# Designing a nanobody against mannose-1-phosphate guanylyltransferase

The target is mannose-1-phosphate guanylyltransferase from an unclassified Pseudomonas, and the sequence may be just one domain of it. Its site combines hydrophobic and charged side chains from helix, strand and loop segments.

Target sequence: MLVERIGLFPSSGEIGCAVRNPIAVLEHLRSLYASKALDADDSDGLCLTFAQWRFKVQLSQTQAEILLNVESRGDVALMQLKTAELLARIDEISTALSARIAISQRLQP

Starting nanobody: QVQLVESGGGLVQAGGSLRLSCAASGSIISFNRSGWYRQAPGKQRELVAAINIFGNIKYADSVKGRFTLSRDNAKNTVYLQMNSLKPEDTAVYYCNVKSSRDYWGQGTQVTVSS

Numbering runs sequentially along each chain, without an antibody numbering scheme. Every structure here, and every gain, loss or tie, is computed rather than measured. Each trial mutates the incumbent, the best nanobody so far.

## Trial 1

In CDR1, Phe31 only grazes target Leu59. What does Phe31Arg do?

It is predicted to destabilize the complex severely, leaving no reliable pose. So faint a contact does not explain this; the ring may support the loop's shape.

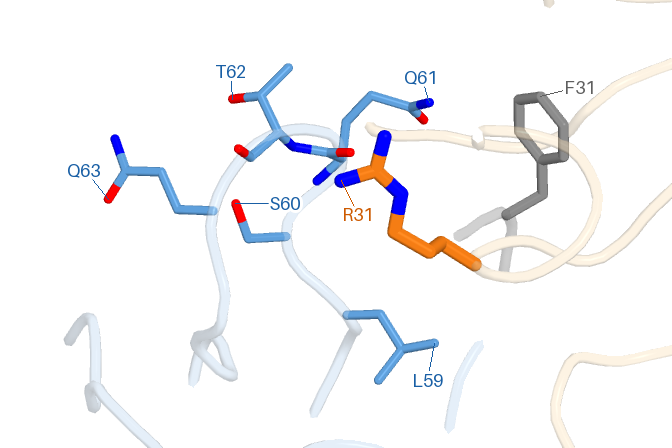
Phe31Arg overlaid on the earlier pose near target Leu59 and Gln61, with the old side chain gray, the new one orange and target residues blue. In every panel, a dashed line is a polar contact in that particular model; a bond that most other predictions lack is treated as absent in the text.

## Trial 2

CDR1's Ile29 shares a backbone hydrogen bond with target Gln61 and rests against Thr62 and Gln63. Phe31 brushes target Leu59, and Arg33 skims Ser43 and Asp44. How does Ile29Ser/Phe31Ile/Arg33His fare?

It comes out far behind in the prediction, with its placement uncertain. No single mutation can be blamed.

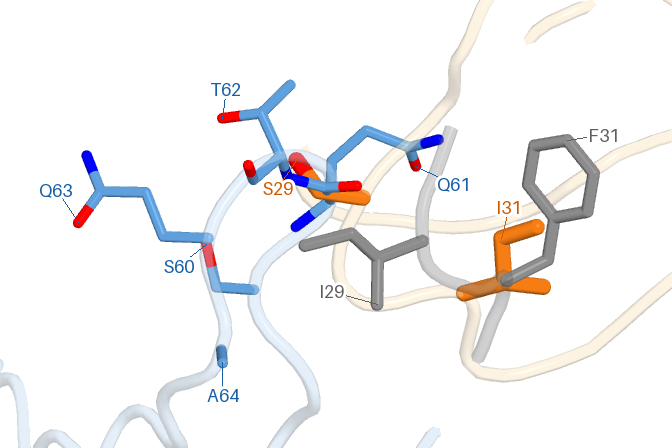
Ile29Ser/Phe31Ile overlaid on the earlier pose near target Gln61, Thr62 and Gln63.

## Trial 3

CDR2's Phe54 nestles among target Leu26, Glu27, Arg30, Asp42 and Leu46, while Asn56 grazes Arg30 and Asp42. CDR3's Lys98 forms a salt bridge with target Asp44. What follows from Phe54Arg/Asn56Glu/Lys98His?

The modelled interface deteriorates sharply, and no pose is trustworthy. Losing the ring, losing the salt bridge or placing an acid near target Asp42 could each contribute.

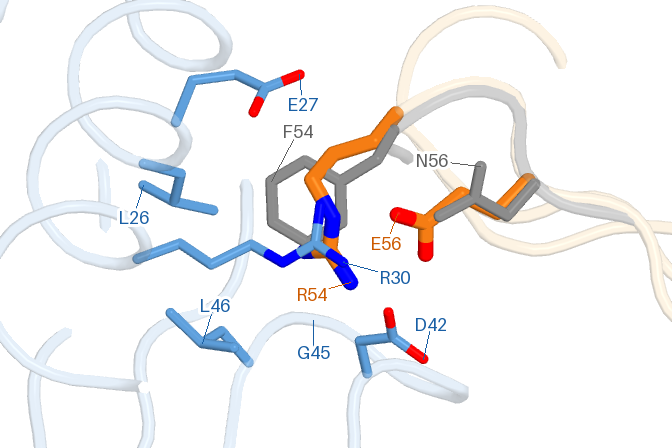
Phe54Arg/Asn56Glu overlaid on the earlier pose near target Leu26, Arg30 and Asp42.

## Trial 4

What happens with Phe54Ser alone, at the contact with target Leu26, Leu46 and their neighbors?

It is predicted to impair binding greatly, with no dependable pose. Serine probably leaves bare the hydrophobic surface that the ring covers.

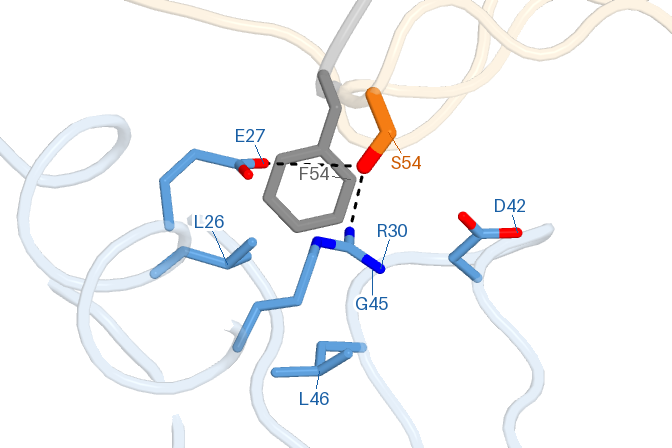
Phe54Ser with target Leu26, Glu27, Arg30 and Leu46.

## Trial 5

CDR1's Asn32 lies against target Gln58 and Leu59 and hydrogen-bonds to the Leu59 backbone. Ile29 meets target Gln61 through Gln63, and Phe31 brushes Leu59. How does Ile29Val/Phe31Arg/Asn32Phe compare?

It comes out behind in the prediction and cannot be placed reliably. A phenylalanine side chain cannot supply asparagine's hydrogen bond, but Phe31Arg already does harm alone, so the cause is unresolved.

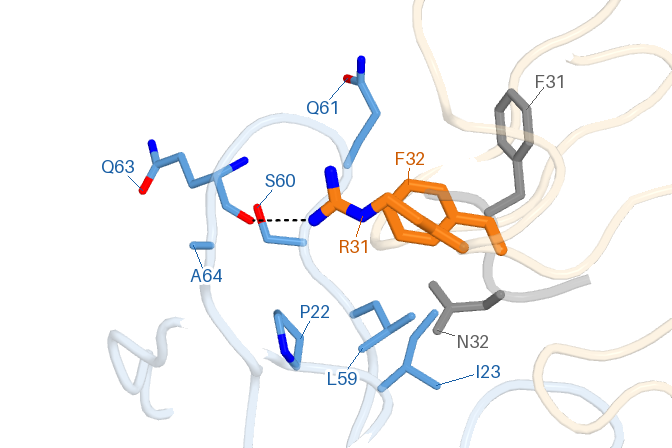
Phe31Arg/Asn32Phe near target Ile23, Leu59 and Gln61.

## Trial 6

In CDR3, Ser99 touches and hydrogen-bonds to target Gln61, while Ser100 and Tyr103 make no lasting contact. What does Ser99Gln/Ser100Pro/Tyr103Phe do?

The modelled interface improves, making this the incumbent. Gln99 stays against target Gln61 and hydrogen-bonds to the Ser60 backbone, Pro100 meets Gln61 and Leu67, and Phe103 grazes Gln61.

Asn32 and Lys98 gain packing against target Asp44. Meanwhile, Ile29 loses its Gln61 bond and Thr62 contact, and Ser30 loosens from Leu59. Broader CDR3 contact may outweigh these losses, though no mutation can be credited individually.

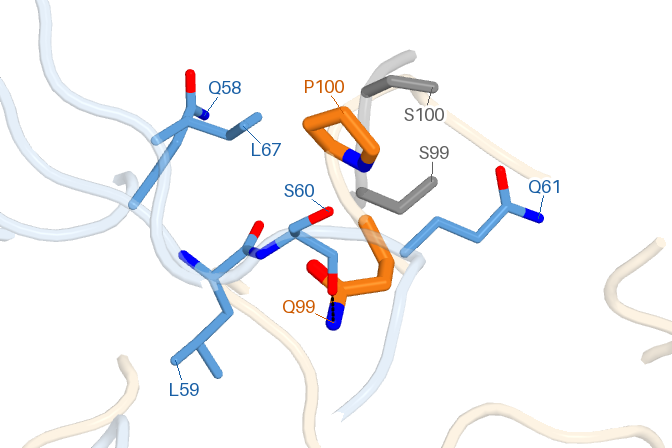
Ser99Gln/Ser100Pro with target Ser60, Gln61 and Leu67.

## Trial 7

Ile29 now rests on target Gln63, Phe31 brushes Leu59, and Asn56 hydrogen-bonds to Asp42. What is the effect of Ile29Met/Phe31Tyr/Asn56Ile?

Predicted binding is about the same, so the incumbent stays. Met29 skims target Ile23 and Leu59, Tyr31 grazes Leu59, and Ile56 lightly meets Arg30 and Asp42. Either the lost hydrogen bond matters little or the effects offset one another.

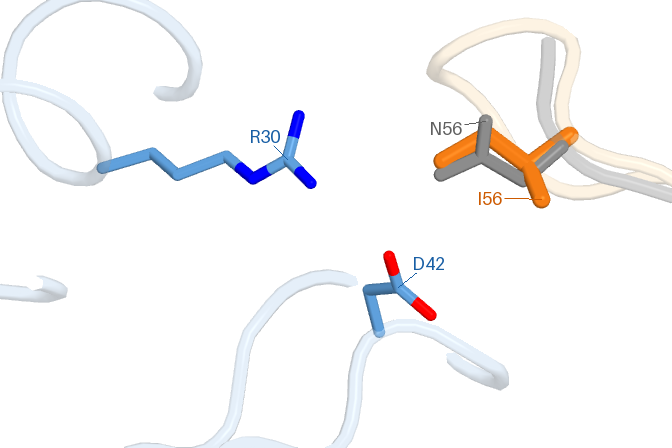
Asn56Ile with target Arg30 and Asp42.

## Trial 8

Asn32 fits against target Asp44, Gln58 and Leu59, bonding to the Leu59 backbone. How does Asn32Gln fare?

It is predicted to destabilize the complex greatly, and the pose becomes uncertain. Glutamine keeps the amide, but its extra methylene probably misplaces that group.

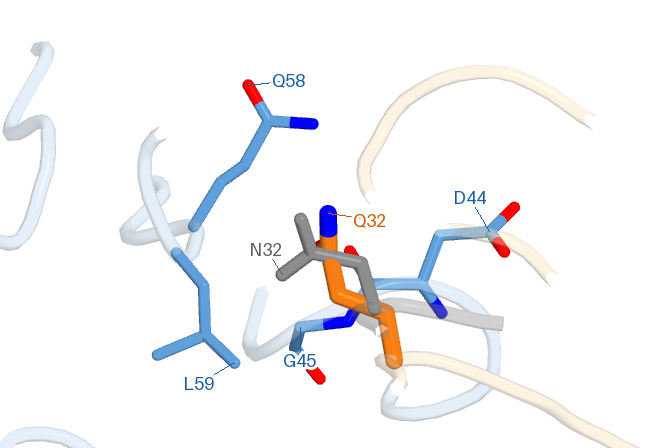
Asn32Gln with target Asp44, Gln58 and Leu59.

## Trial 9

Arg33 lightly contacts target Ser43 and Asp44. What does Arg33Tyr do?

The prediction puts it far behind, without a credible pose. The light contacts explain little, although positive charge may suit this acidic loop, or the ring may fit poorly.

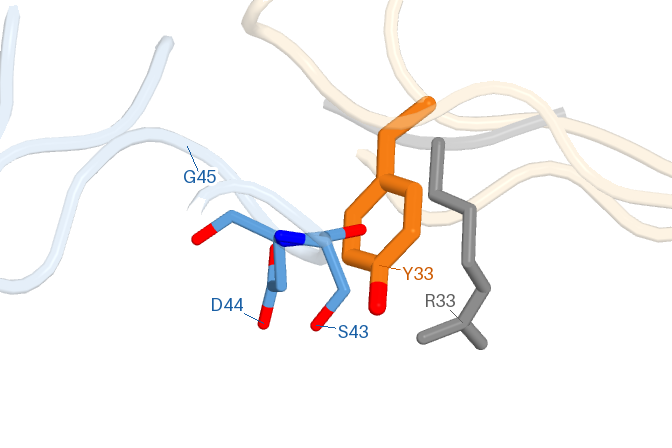
Arg33Tyr overlaid on the earlier pose near target Ser43 and Asp44.

## Trial 10

Phe54 still lies between target Leu26, Glu27, Arg30, Asp42 and Leu46. What about Phe54Thr?

The modelled interface deteriorates badly, with no settled placement. Threonine has a methyl group that serine lacks, but it likely fills too little of the ring's space.

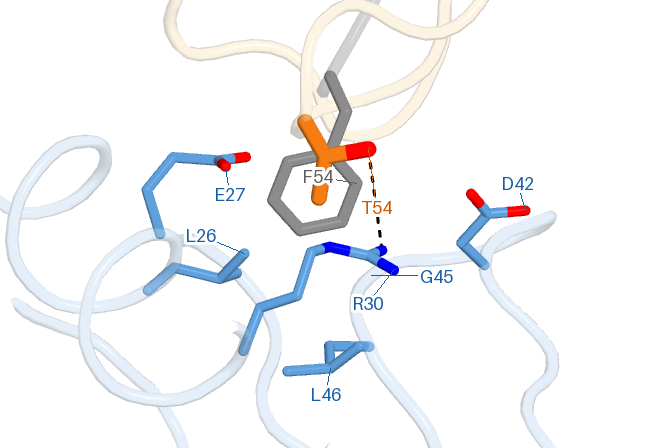
Phe54Thr with target Leu26, Arg30, Asp42 and Leu46.

## Trial 11

Gln99 hydrogen-bonds to the target's Ser60 backbone and leans on Gln61. What follows from Gln99Ile?

The prediction is essentially level, and Gln99 is kept. Ile99 retains the Gln61 contact without the hydrogen bond, while Pro100 loses its own packing against Gln61. That bond therefore seems dispensable here.

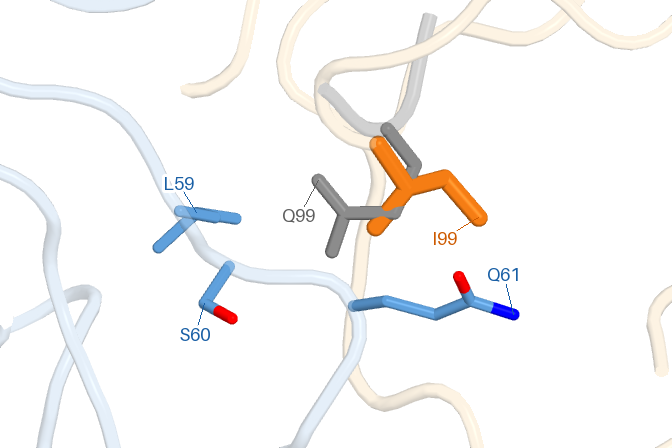
Gln99Ile with target Leu59, Ser60 and Gln61.

## Trial 12

CDR1's Ser30 skims target Ile23 and Leu59. How does Ser30Asp compare?

Predicted binding hardly changes, and the incumbent stands. Asp30 only brushes target Leu59, and the nanobody's Asn52 loses contact with Ser43. A carboxylate presumably has little to gain from these hydrophobic neighbors.

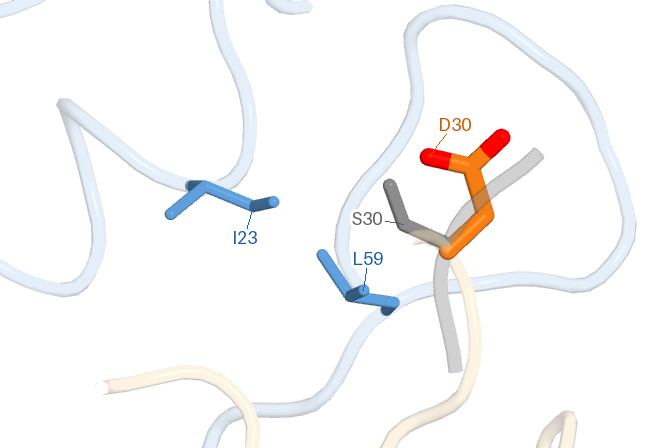
Ser30Asp with target Ile23 and Leu59.

## Trial 13

Asn32 still bonds to the target's Leu59 backbone beside Asp44 and Gln58. What does Asn32Phe do on its own?

It is predicted to impair binding severely, leaving the pose in doubt. The ring forfeits the side-chain hydrogen bond and probably crowds this spot.

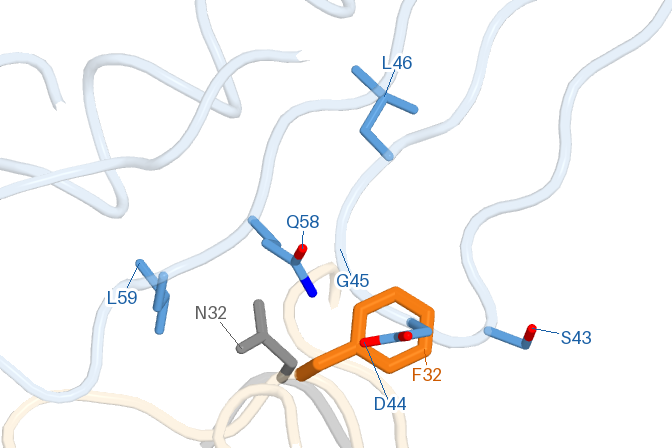
Asn32Phe overlaid on the earlier pose near target Asp44, Gln58 and Leu59.

## Trial 14

Asn32Gly removes the side chain from that same spot beside target Asp44, Gln58 and Leu59. With what result?

It too comes out far behind in the prediction, with no reliable placement. Since glycine cannot crowd anything, the position appears to need asparagine's particular reach and polarity.

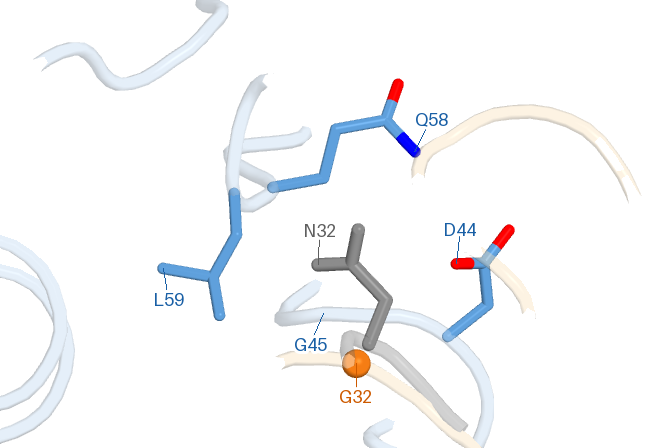
Asn32Gly overlaid on the earlier pose near target Asp44, Gln58 and Leu59.

## Trial 15

Pro100 sits against target Gln61 and Leu67. How does Pro100Met fare?

The modelled interface deteriorates, so proline stays. Met100 keeps both contacts and adds target Ser60, so lost contact is not the explanation. Proline's rigidity may help hold CDR3 in shape.

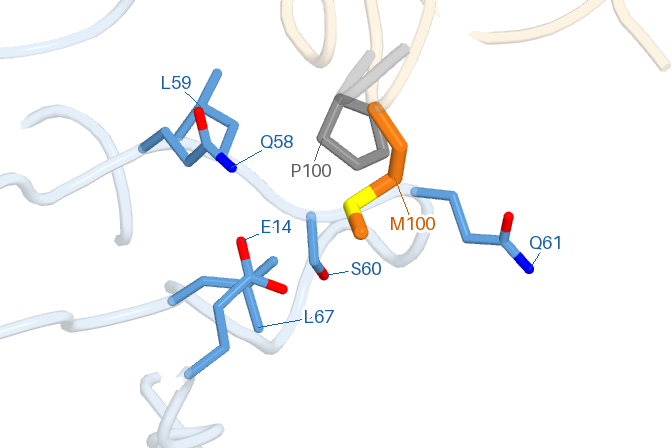
Pro100Met with target Ser60, Gln61 and Leu67.

## Trial 16

Phe31 still only grazes target Leu59. What does Phe31Tyr do alone?

It is predicted to stabilize the complex and is carried forward. Tyr31 touches target Leu59 just as lightly, and Asn52 loses its contact with Ser43, so contacts do not explain the gain. Tyrosine does preserve the ring, which may support the loop. The other mutations in trial 7 may have masked its benefit.

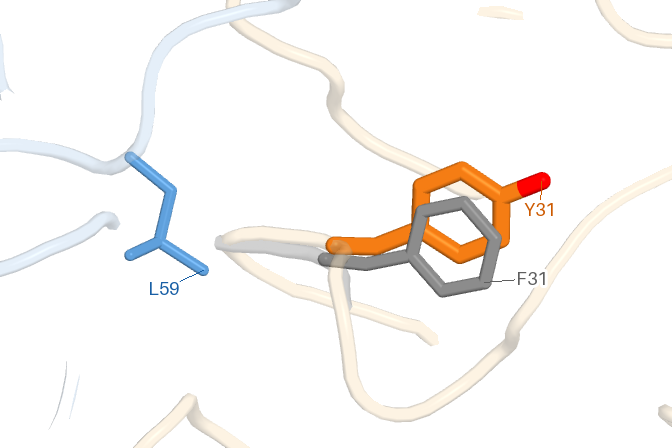
Phe31Tyr with target Leu59.

## Trial 17

Ser30 now brushes only target Leu59. What is the effect of Ser30Val?

It is predicted to improve binding and joins the incumbent. Val30 settles against target Ile23, and its backbone hydrogen-bonds to Gln63. Asn32 gains a backbone-to-backbone bond with target Gly45, and Gln99's bond to Ser60 reappears. A compact hydrophobic group probably suits Ile23 better than serine or aspartate does.

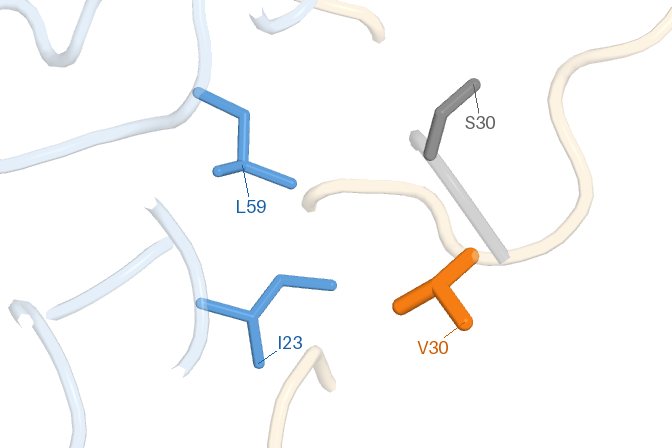
Ser30Val with target Ile23 and Leu59.

## Trial 18

Phe54 continues to cover target Leu26, Leu46 and their charged neighbors. How does Phe54Leu compare?

It is predicted to destabilize the complex greatly, with no convincing pose. Hydrophobicity alone seems insufficient. Together with serine and threonine, this suggests a need for the broad, flat ring.

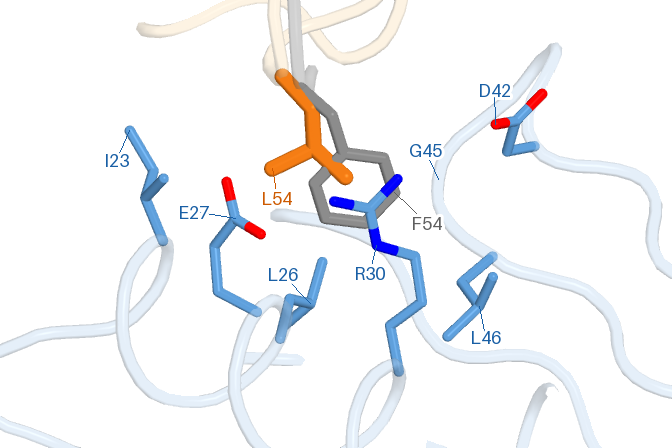
Phe54Leu overlaid on the earlier pose near target Leu26, Arg30 and Leu46.

## Trial 19

CDR2's Ile53 contacts target Ile23, Gly45 and Leu59. What does Ile53Val do?

It comes out ahead in the prediction and becomes the incumbent. Val53 keeps those contacts and adds target Leu26, while Gln99 now touches and hydrogen-bonds to Gln63. Removing a methylene may let the nanobody seat more snugly.

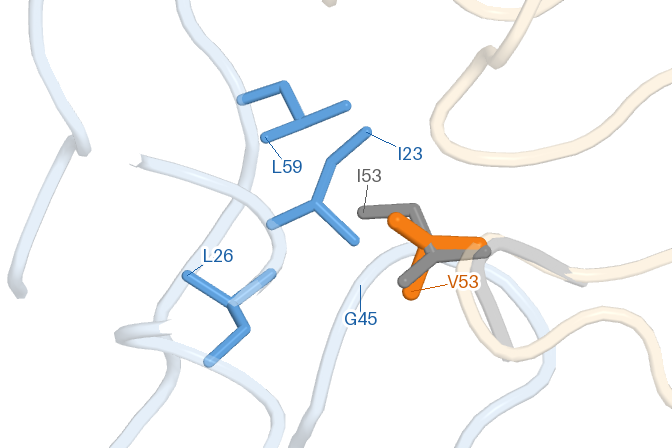
Ile53Val with target Ile23, Leu26, Gly45 and Leu59.

## What this target wants

The best design carries Ser30Val/Phe31Tyr/Ile53Val/Ser99Gln/Ser100Pro/Tyr103Phe. It comes out far ahead of the start in the prediction, and its interface is modelled with confidence.

Final nanobody: QVQLVESGGGLVQAGGSLRLSCAASGSIIVYNRSGWYRQAPGKQRELVAAINVFGNIKYADSVKGRFTLSRDNAKNTVYLQMNSLKPEDTAVYYCNVKQPRDFWGQGTQVTVSS

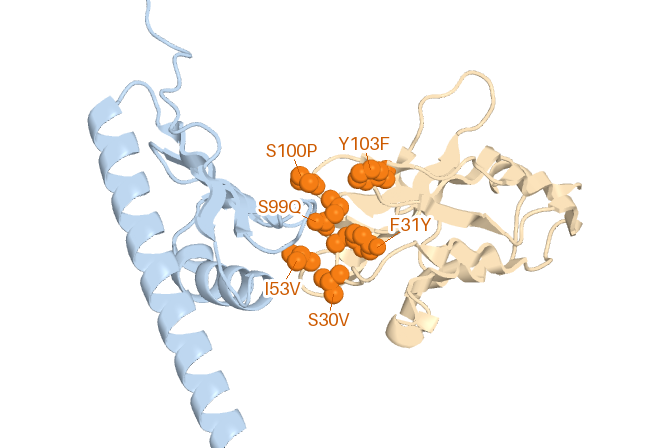
The whole final complex, with the target pale blue, the nanobody pale orange and side chains that differ from the start as orange spheres.

The predictions favor two anchors on the nanobody: the Phe54 ring against target Leu26, Leu46 and their charged neighbors, and the short Asn32 amide bonded to the target's Leu59 backbone. Around them, they favor compact valines at 30 and 53 against the hydrophobic surface near target Ile23, tyrosine at 31, and proline at 100 beside target Gln61 and Leu67. Position 99 accepts glutamine or isoleucine.

The target's acidic loop is met by Asn52, hydrogen-bonded to Asp42, Arg33 against Ser43, and Lys98, salt-bridged to Asp44. Asn52 is never varied and Lys98 never alone, so their importance is inferred from contacts.

The predictions disfavor smaller, nonaromatic residues at 54, longer, bulkier or absent side chains at 32, arginine at 31, tyrosine at 33 and methionine at 100. As positions 31 and 33 show, a light contact does not mean a residue can be freely replaced.